Researcher: The target is a minor tail protein from an unclassified Caudoviricetes phage, possibly just one domain: MAESLPDGWRIEAEFDPGVAVIDGHYRYHAYRWATWTEKKWFREPVTKTGWIRAGYSSRFRDETVAWVQDTAKMMGGTG

The starting binder is a nanobody: QVQLQESGGGLVQAGGSLRLSCAASGSVDHIIYMGWYRQAPGKQRELVAVIGIGRYFDADSVKGRFTISRDNAKNTVYLQMDSLRPEDTAVYYCNAFLFNPTLQDYWGQGTQVTVSS

Folding the sequences together gives this model.
Amino acid sequence: MAESLPDGWRIEAEFDPGVAVIDGHYRYHAYRWATWTEKKWFREPVTKTGWIRAGYSSRFRDETVAWVQDTAKMMGGTG
Amino acid sequence: QVQLQESGGGLVQAGGSLRLSCAASGSVDHIIYMGWYRQAPGKQRELVAVIGIGRYFDADSVKGRFTISRDNAKNTVYLQMDSLRPEDTAVYYCNAFLFNPTLQDYWGQGTQVTVSS
């Protein structure tokens, strides 16, 4: 792999054009593999899985990588 | 075995404010972060804000208008929503992300926020 991300984590780049193209920049979003239950009123809950945004983004890829690595260490699950 | 109780939603005029609350109870010791996602009709559930590990939320669509905070003594997070716009209309779901013994998410039932023009 080109980057050493823990299992269940991904980084996606997205170009943000800003107000005008000259103001544009890339943003590097952390994504995590998640499982969630959508509780439906009067029905059995539905379980879904997939990649969701993990709540950190940066214009600098190294910052997003570091955040993912630090967060994975704090979880301690495989470590 | 985490229970999430959401409150604070409602109908508000554009430009107005609301404050959402989410209280966590049960096995709360392993929560990594808590936060808010929202889902409008026909759209995917999107991240609004998270708090819990000292990291911050950086979603551009609400940047500068919404503030997340936490009362550690009550295991409660708040979402202060200012300068509301009709496009903020959605069901807002509280989320708790934790590890015990595997990665798990817990979600609230959702609270409706409706912003009228």

Where do they meet?

Modeller: On target strands carrying R32, W36 and R53, the loop at A54 and G55, and a helical stretch from W67 to M75. Binder Y33 hydrogen-bonds to target R32, and binder D105 forms a salt bridge with it, while the nanobody framework lies against the strands. Numbering is sequential along each chain and follows no antibody scheme. All structures and binding effects here come from prediction, without laboratory measurement.

Researcher: Does combining I32V, R55Y and F99V weaken binding?

Modeller: No, it is predicted to strengthen it, and this candidate becomes the parent for further swaps. In CDR1, V32 reaches target W67 and T71, where isoleucine has no steady contact. In CDR2, Y55 trades arginine's contact with target W67 for packing against target G55 and Y56 and a hydrogen bond to the G55 backbone. In CDR3, position 99 moves from target G77 to M74 and M75, suitably nonpolar partners for valine. The pose also shifts, so no single swap earns the credit.

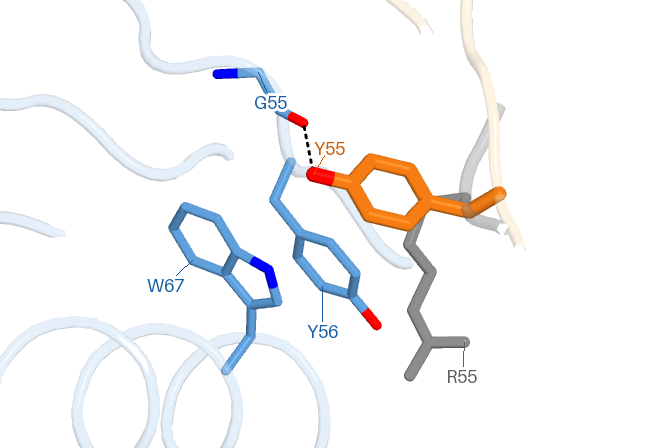
R55Y near target G55, Y56 and W67, with the old binder laid onto the new pose, the old side chain gray, the new one orange and target residues blue. The close-ups each come from a single predicted structure, whose polar contacts are dashed; only those that persist from model to model count as bonds in the text.

Researcher: Do Y33F and I53L disrupt the binder's association with the target?

Modeller: Yes, predicted association is severely disrupted, with no reliable pose. The parent's Y33 rests against target A54, G55 and W67 and hydrogen-bonds to the G55 backbone, while its I53, in CDR2, has no steady partner. Losing the tyrosine hydroxyl is a plausible cause.

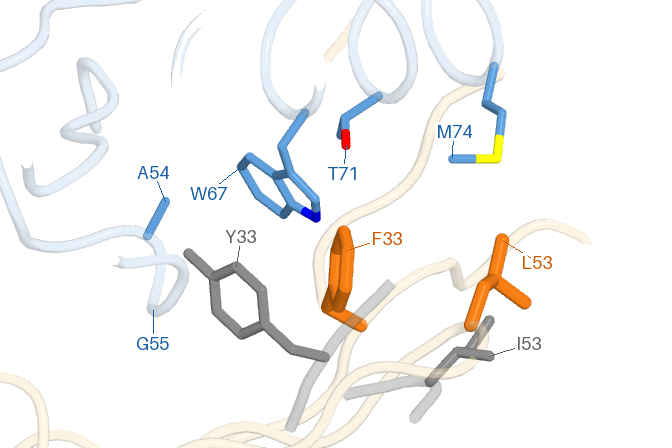
Y33F and I53L with target A54, G55, W67, T71 and M74.

Researcher: Is binding gained or reduced with Y33F and N100K?

Modeller: Sharply reduced in the prediction, again without a dependable pose. Binder N100, in CDR3, has no regular contact to lose, so suspicion falls on the shared Y33F, which keeps the ring but removes its hydrogen-bonding group.

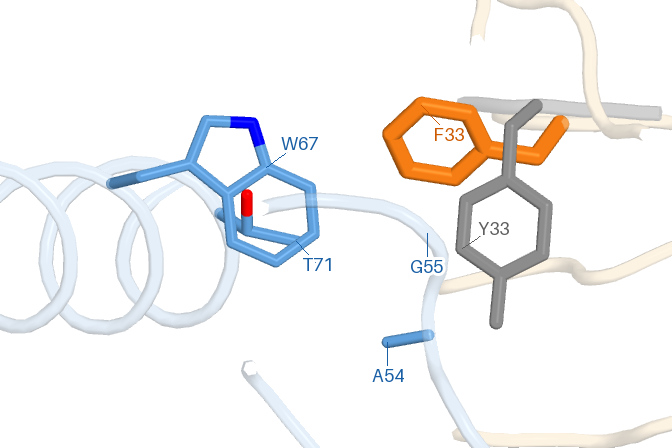
Y33F with target A54, G55, W67 and T71.

Researcher: Briefly: I53L with G54R, and binding?

Modeller: The pair is expected to impair it. Neither CDR2 position steadily touches the target before or after. Binder Y33 loses its hold on target G55, and binder V32 leaves target W67. Those indirect losses may outweigh new contacts from binder Y55 and N95.

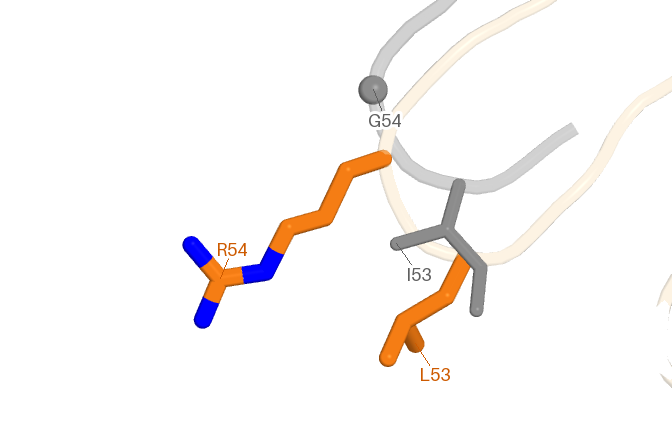
G54R and I53L, with no target residue near enough to draw.

Researcher: Would I31L with G54R make the binder worse or better?

Modeller: Better, by prediction, and both swaps enter the parent. Neither position 31, in CDR1, nor 54 has a steady contact before or after, so direct contacts don't explain it. Elsewhere, binder V32 gains target M74, and framework W107 hydrogen-bonds to the backbone of target T35, though some packing against target Y56 goes.

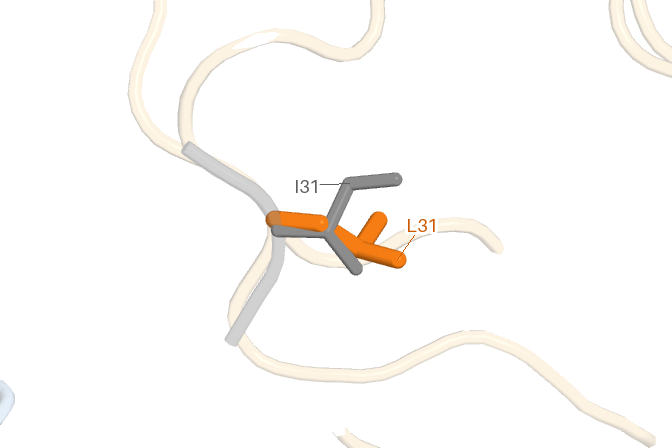
I31L, with no target residue near enough to draw.

Researcher: Does the candidate with F97L and T102I hold on as well as the parent?

Modeller: No, it is modelled to hold on less well. In CDR3, L97 keeps phenylalanine's contact with target R32 but loses W9, and I102 loses threonine's contact with target M75. Binder Y33 and Y55 also give up their hydrogen bonds to target G55, so the cost may be spread around.

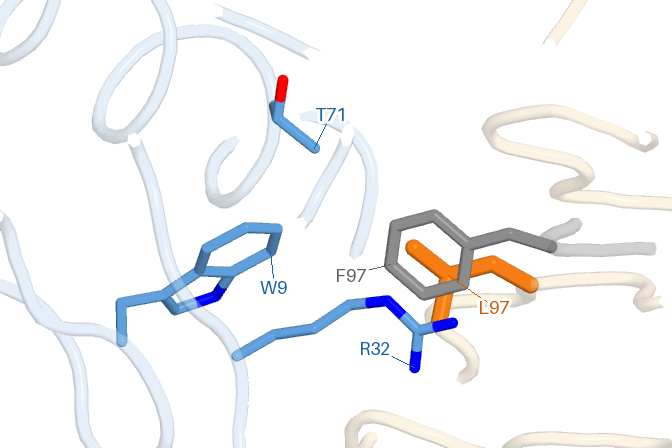
F97L with target W9, R32 and T71.

Researcher: Do Y55E and F57W weaken binding?

Modeller: Yes, predicted binding falls greatly, and the pose becomes uncertain. In the parent's CDR2, Y55 hydrogen-bonds to the backbone of target G55, and F57 lies against target R53, G55 and S57. A charge beside that backbone or a bulkier ring could each fit poorly.

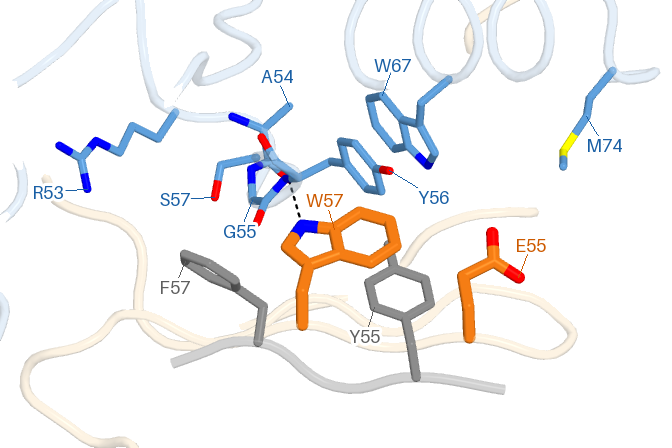
F57W and Y55E with target R53 through S57, W67 and M74.

Researcher: Do Y33Q and N95S disrupt association?

Modeller: Yes, badly: the prediction finds no convincing placement. The parent's Y33 hydrogen-bonds to target R32 and G55 and packs against A54, G55 and W67, whereas its N95, in CDR3, only grazes target R32. Glutamine can hydrogen-bond, but probably cannot replace the ring's reach and packing.

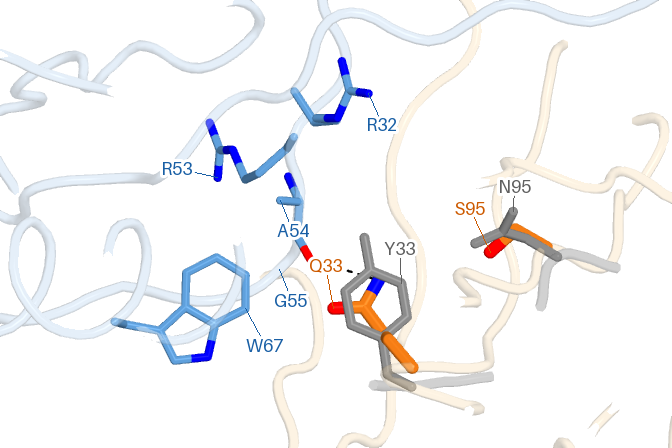
Y33Q and N95S with target R32, R53, A54, G55 and W67.

Researcher: Is binding gained or reduced with G52T and F97L?

Modeller: Gained, as computed, making this the parent. L97 keeps phenylalanine's partners, target W9 and R32, and adds M75. T52, in CDR2, brushes target W67, where glycine has no steady contact. The pose shifts, and binder Y33 moves its backbone hydrogen bond from target G55 to A54. Since F97L loses alongside T102I, the accompanying swap evidently matters; perhaps leucine suits this shifted pose.

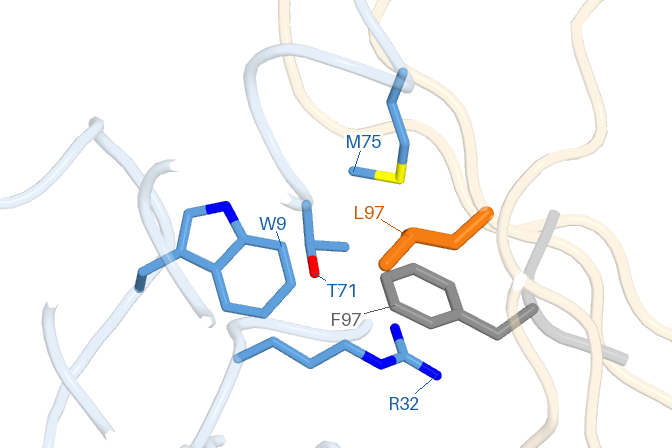
F97L with target W9, R32, T71 and M75.

Researcher: Briefly: Y33F and N100K on this parent?

Modeller: They impair predicted binding heavily, leaving no trustworthy pose. Binder N100 still lacks a steady partner, while Y33 hydrogen-bonds to target R32 and the A54 backbone. The hydroxyl seems to matter in this arrangement too.

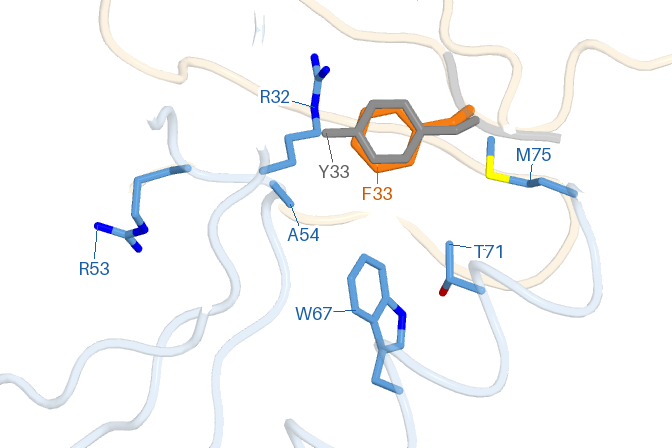
Y33F with target R32, R53, A54, W67, T71 and M75.

Researcher: Would H30Y with Y55L make binding worse or better?

Modeller: Far worse in the model, which cannot settle on a pose. The parent's H30, in CDR1, has no steady contact, and its Y55 leans on target W67. Leucine may replace an aromatic ring poorly against tryptophan, although the larger residue at 30 could also interfere.

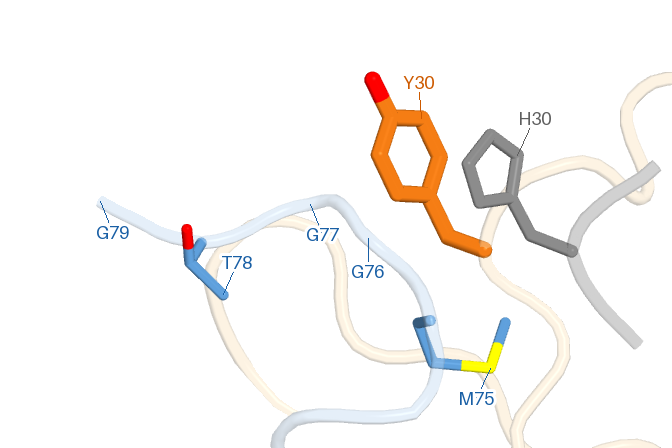
H30Y with target M75 through G79.

Researcher: Does the candidate with F57G and L98V still hold on as well?

Modeller: Yes, and it is predicted to hold even better, so it becomes the parent. Binder F57 packs against target G55, Y56 and W67, while glycine only skims G55. Position 98, in CDR3, grazes target M75 either way. Binder V50 gains packing and Y55 a backbone hydrogen bond at target G55, though binder Y33 leaves target R32. Removing the ring may let its neighbours settle onto the loop, but neither swap is isolated.

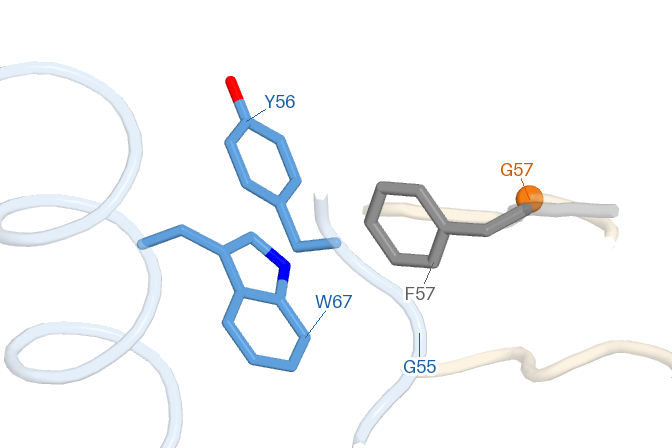
F57G with target G55, Y56 and W67.

Researcher: Do D29S, Y33T and Y55G weaken binding?

Modeller: Yes, drastically in the prediction, with no credible pose. Binder D29, in CDR1, has no regular partner. The two tyrosines, however, hydrogen-bond to the target backbone at A54 and G55 and pack against target A54, Y56 and W67. Threonine and glycine probably cannot span those gaps.

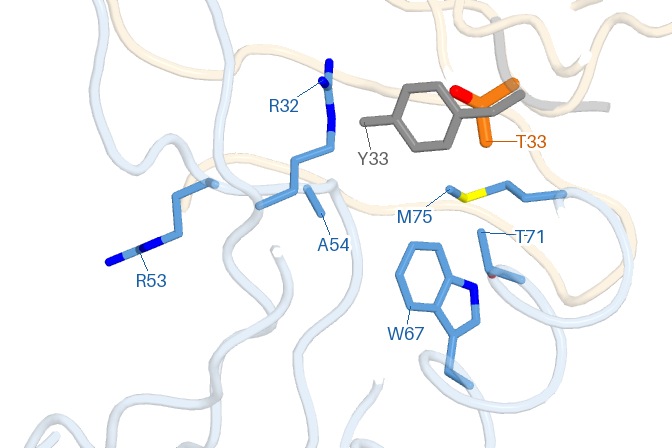
Y33T with target R32, R53, A54, W67, T71 and M75.

Researcher: Do Y33T and D105E disrupt association?

Modeller: Yes, modelled association suffers greatly, and placement is unreliable. Besides Y33's bond to target A54, the parent has D105, in CDR3, pairing with target R32, touching A34 and hydrogen-bonding to the T35 backbone. Glutamate keeps the charge but may be too long, though losing the tyrosine could suffice.

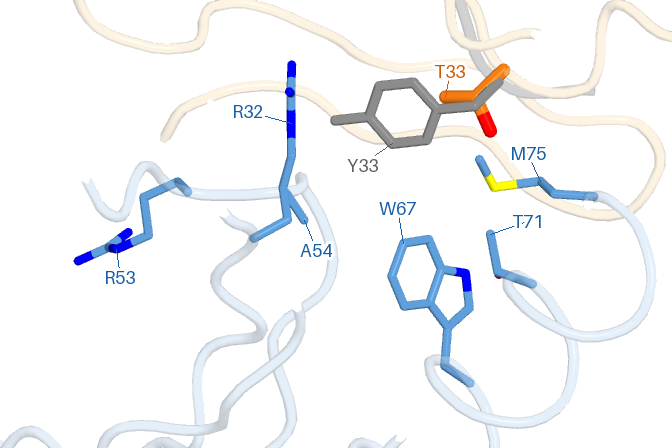
Y33T laid onto the parent's pose, with target R32, R53, A54, W67, T71 and M75.

Researcher: Is binding gained or reduced with Y55Q and V98F?

Modeller: Reduced, according to the prediction. Binder Q55 keeps target Y56 but loses tyrosine's packing against W67 and its bond to the G55 backbone. F98, like valine, only brushes target M75. Binder Y33 regains target R32, but framework D60 loses its salt bridge to target R27. The direct losses make Y55Q the likelier cause.

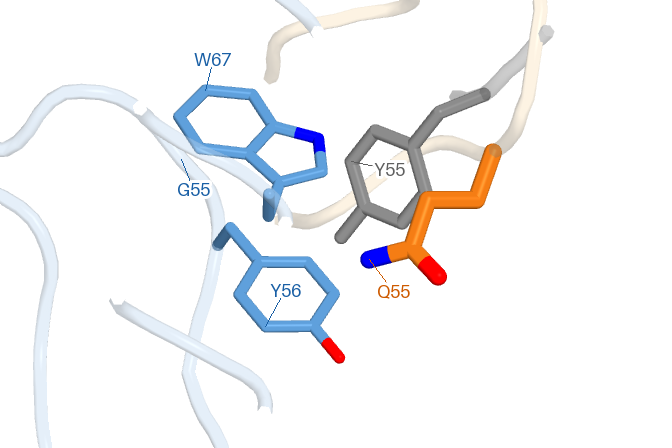
Y55Q with target G55, Y56 and W67.

Researcher: Briefly: Y33D with L97R, and binding?

Modeller: They are computed to impair it severely, with no clear pose. Aspartate is probably too short to replace Y33 at target A54. Binder L97 sits among target W9, R32 and M75, so arginine would bring a positive charge close to another. Either swap could be responsible.

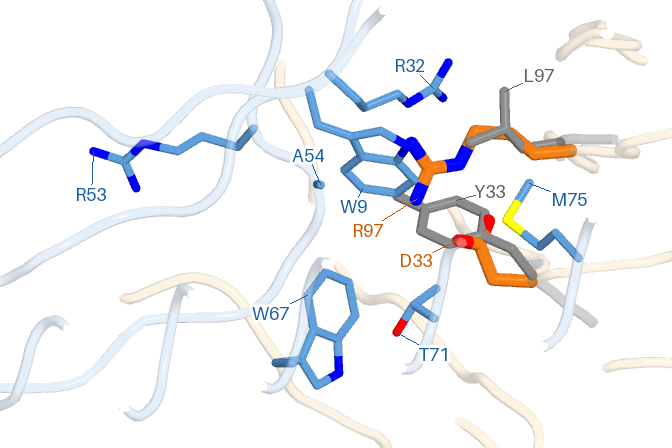
L97R and Y33D laid onto the parent's pose, with target residues including W9, R32, A54 and M75.

Researcher: Which design comes out best overall?

Modeller: The parent carrying I31L, I32V, G52T, G54R, R55Y, F57G, F97L, L98V and F99V. It is predicted to bind far better than the start, with a confidently modelled interface: QVQLQESGGGLVQAGGSLRLSCAASGSVDHLVYMGWYRQAPGKQRELVAVITIRYYGDADSVKGRFTISRDNAKNTVYLQMDSLRPEDTAVYYCNALVVNPTLQDYWGQGTQVTVSS

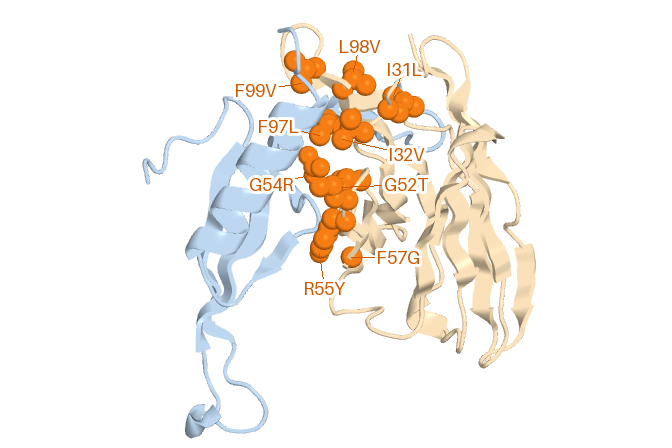
The whole final complex, with the target pale blue, the binder pale orange and side chains that differ from the start as orange spheres.

Researcher: What does this target want from a binder?

Modeller: The predictions favor tyrosines at binder 33 and 55, combining ring packing with hydrogen bonds to the target backbone at A54 and G55. They also favor modest nonpolar side chains at binder 32, 97 and 99, gathered around target M75, and they accommodate glycine at binder 57.

The best model pairs charges as well: binder D105 with target R32, binder D60 with target R27, and binder R54, initially without a partner, with target D70. Framework Y37, Q39 and W107 add hydrogen bonds along the target strands.

The predictions argue against replacing either key tyrosine, even with phenylalanine at 33, and more tentatively against a positive charge at binder 97 or a longer acid at 105. Every candidate combines swaps, so these preferences for individual positions remain inferences.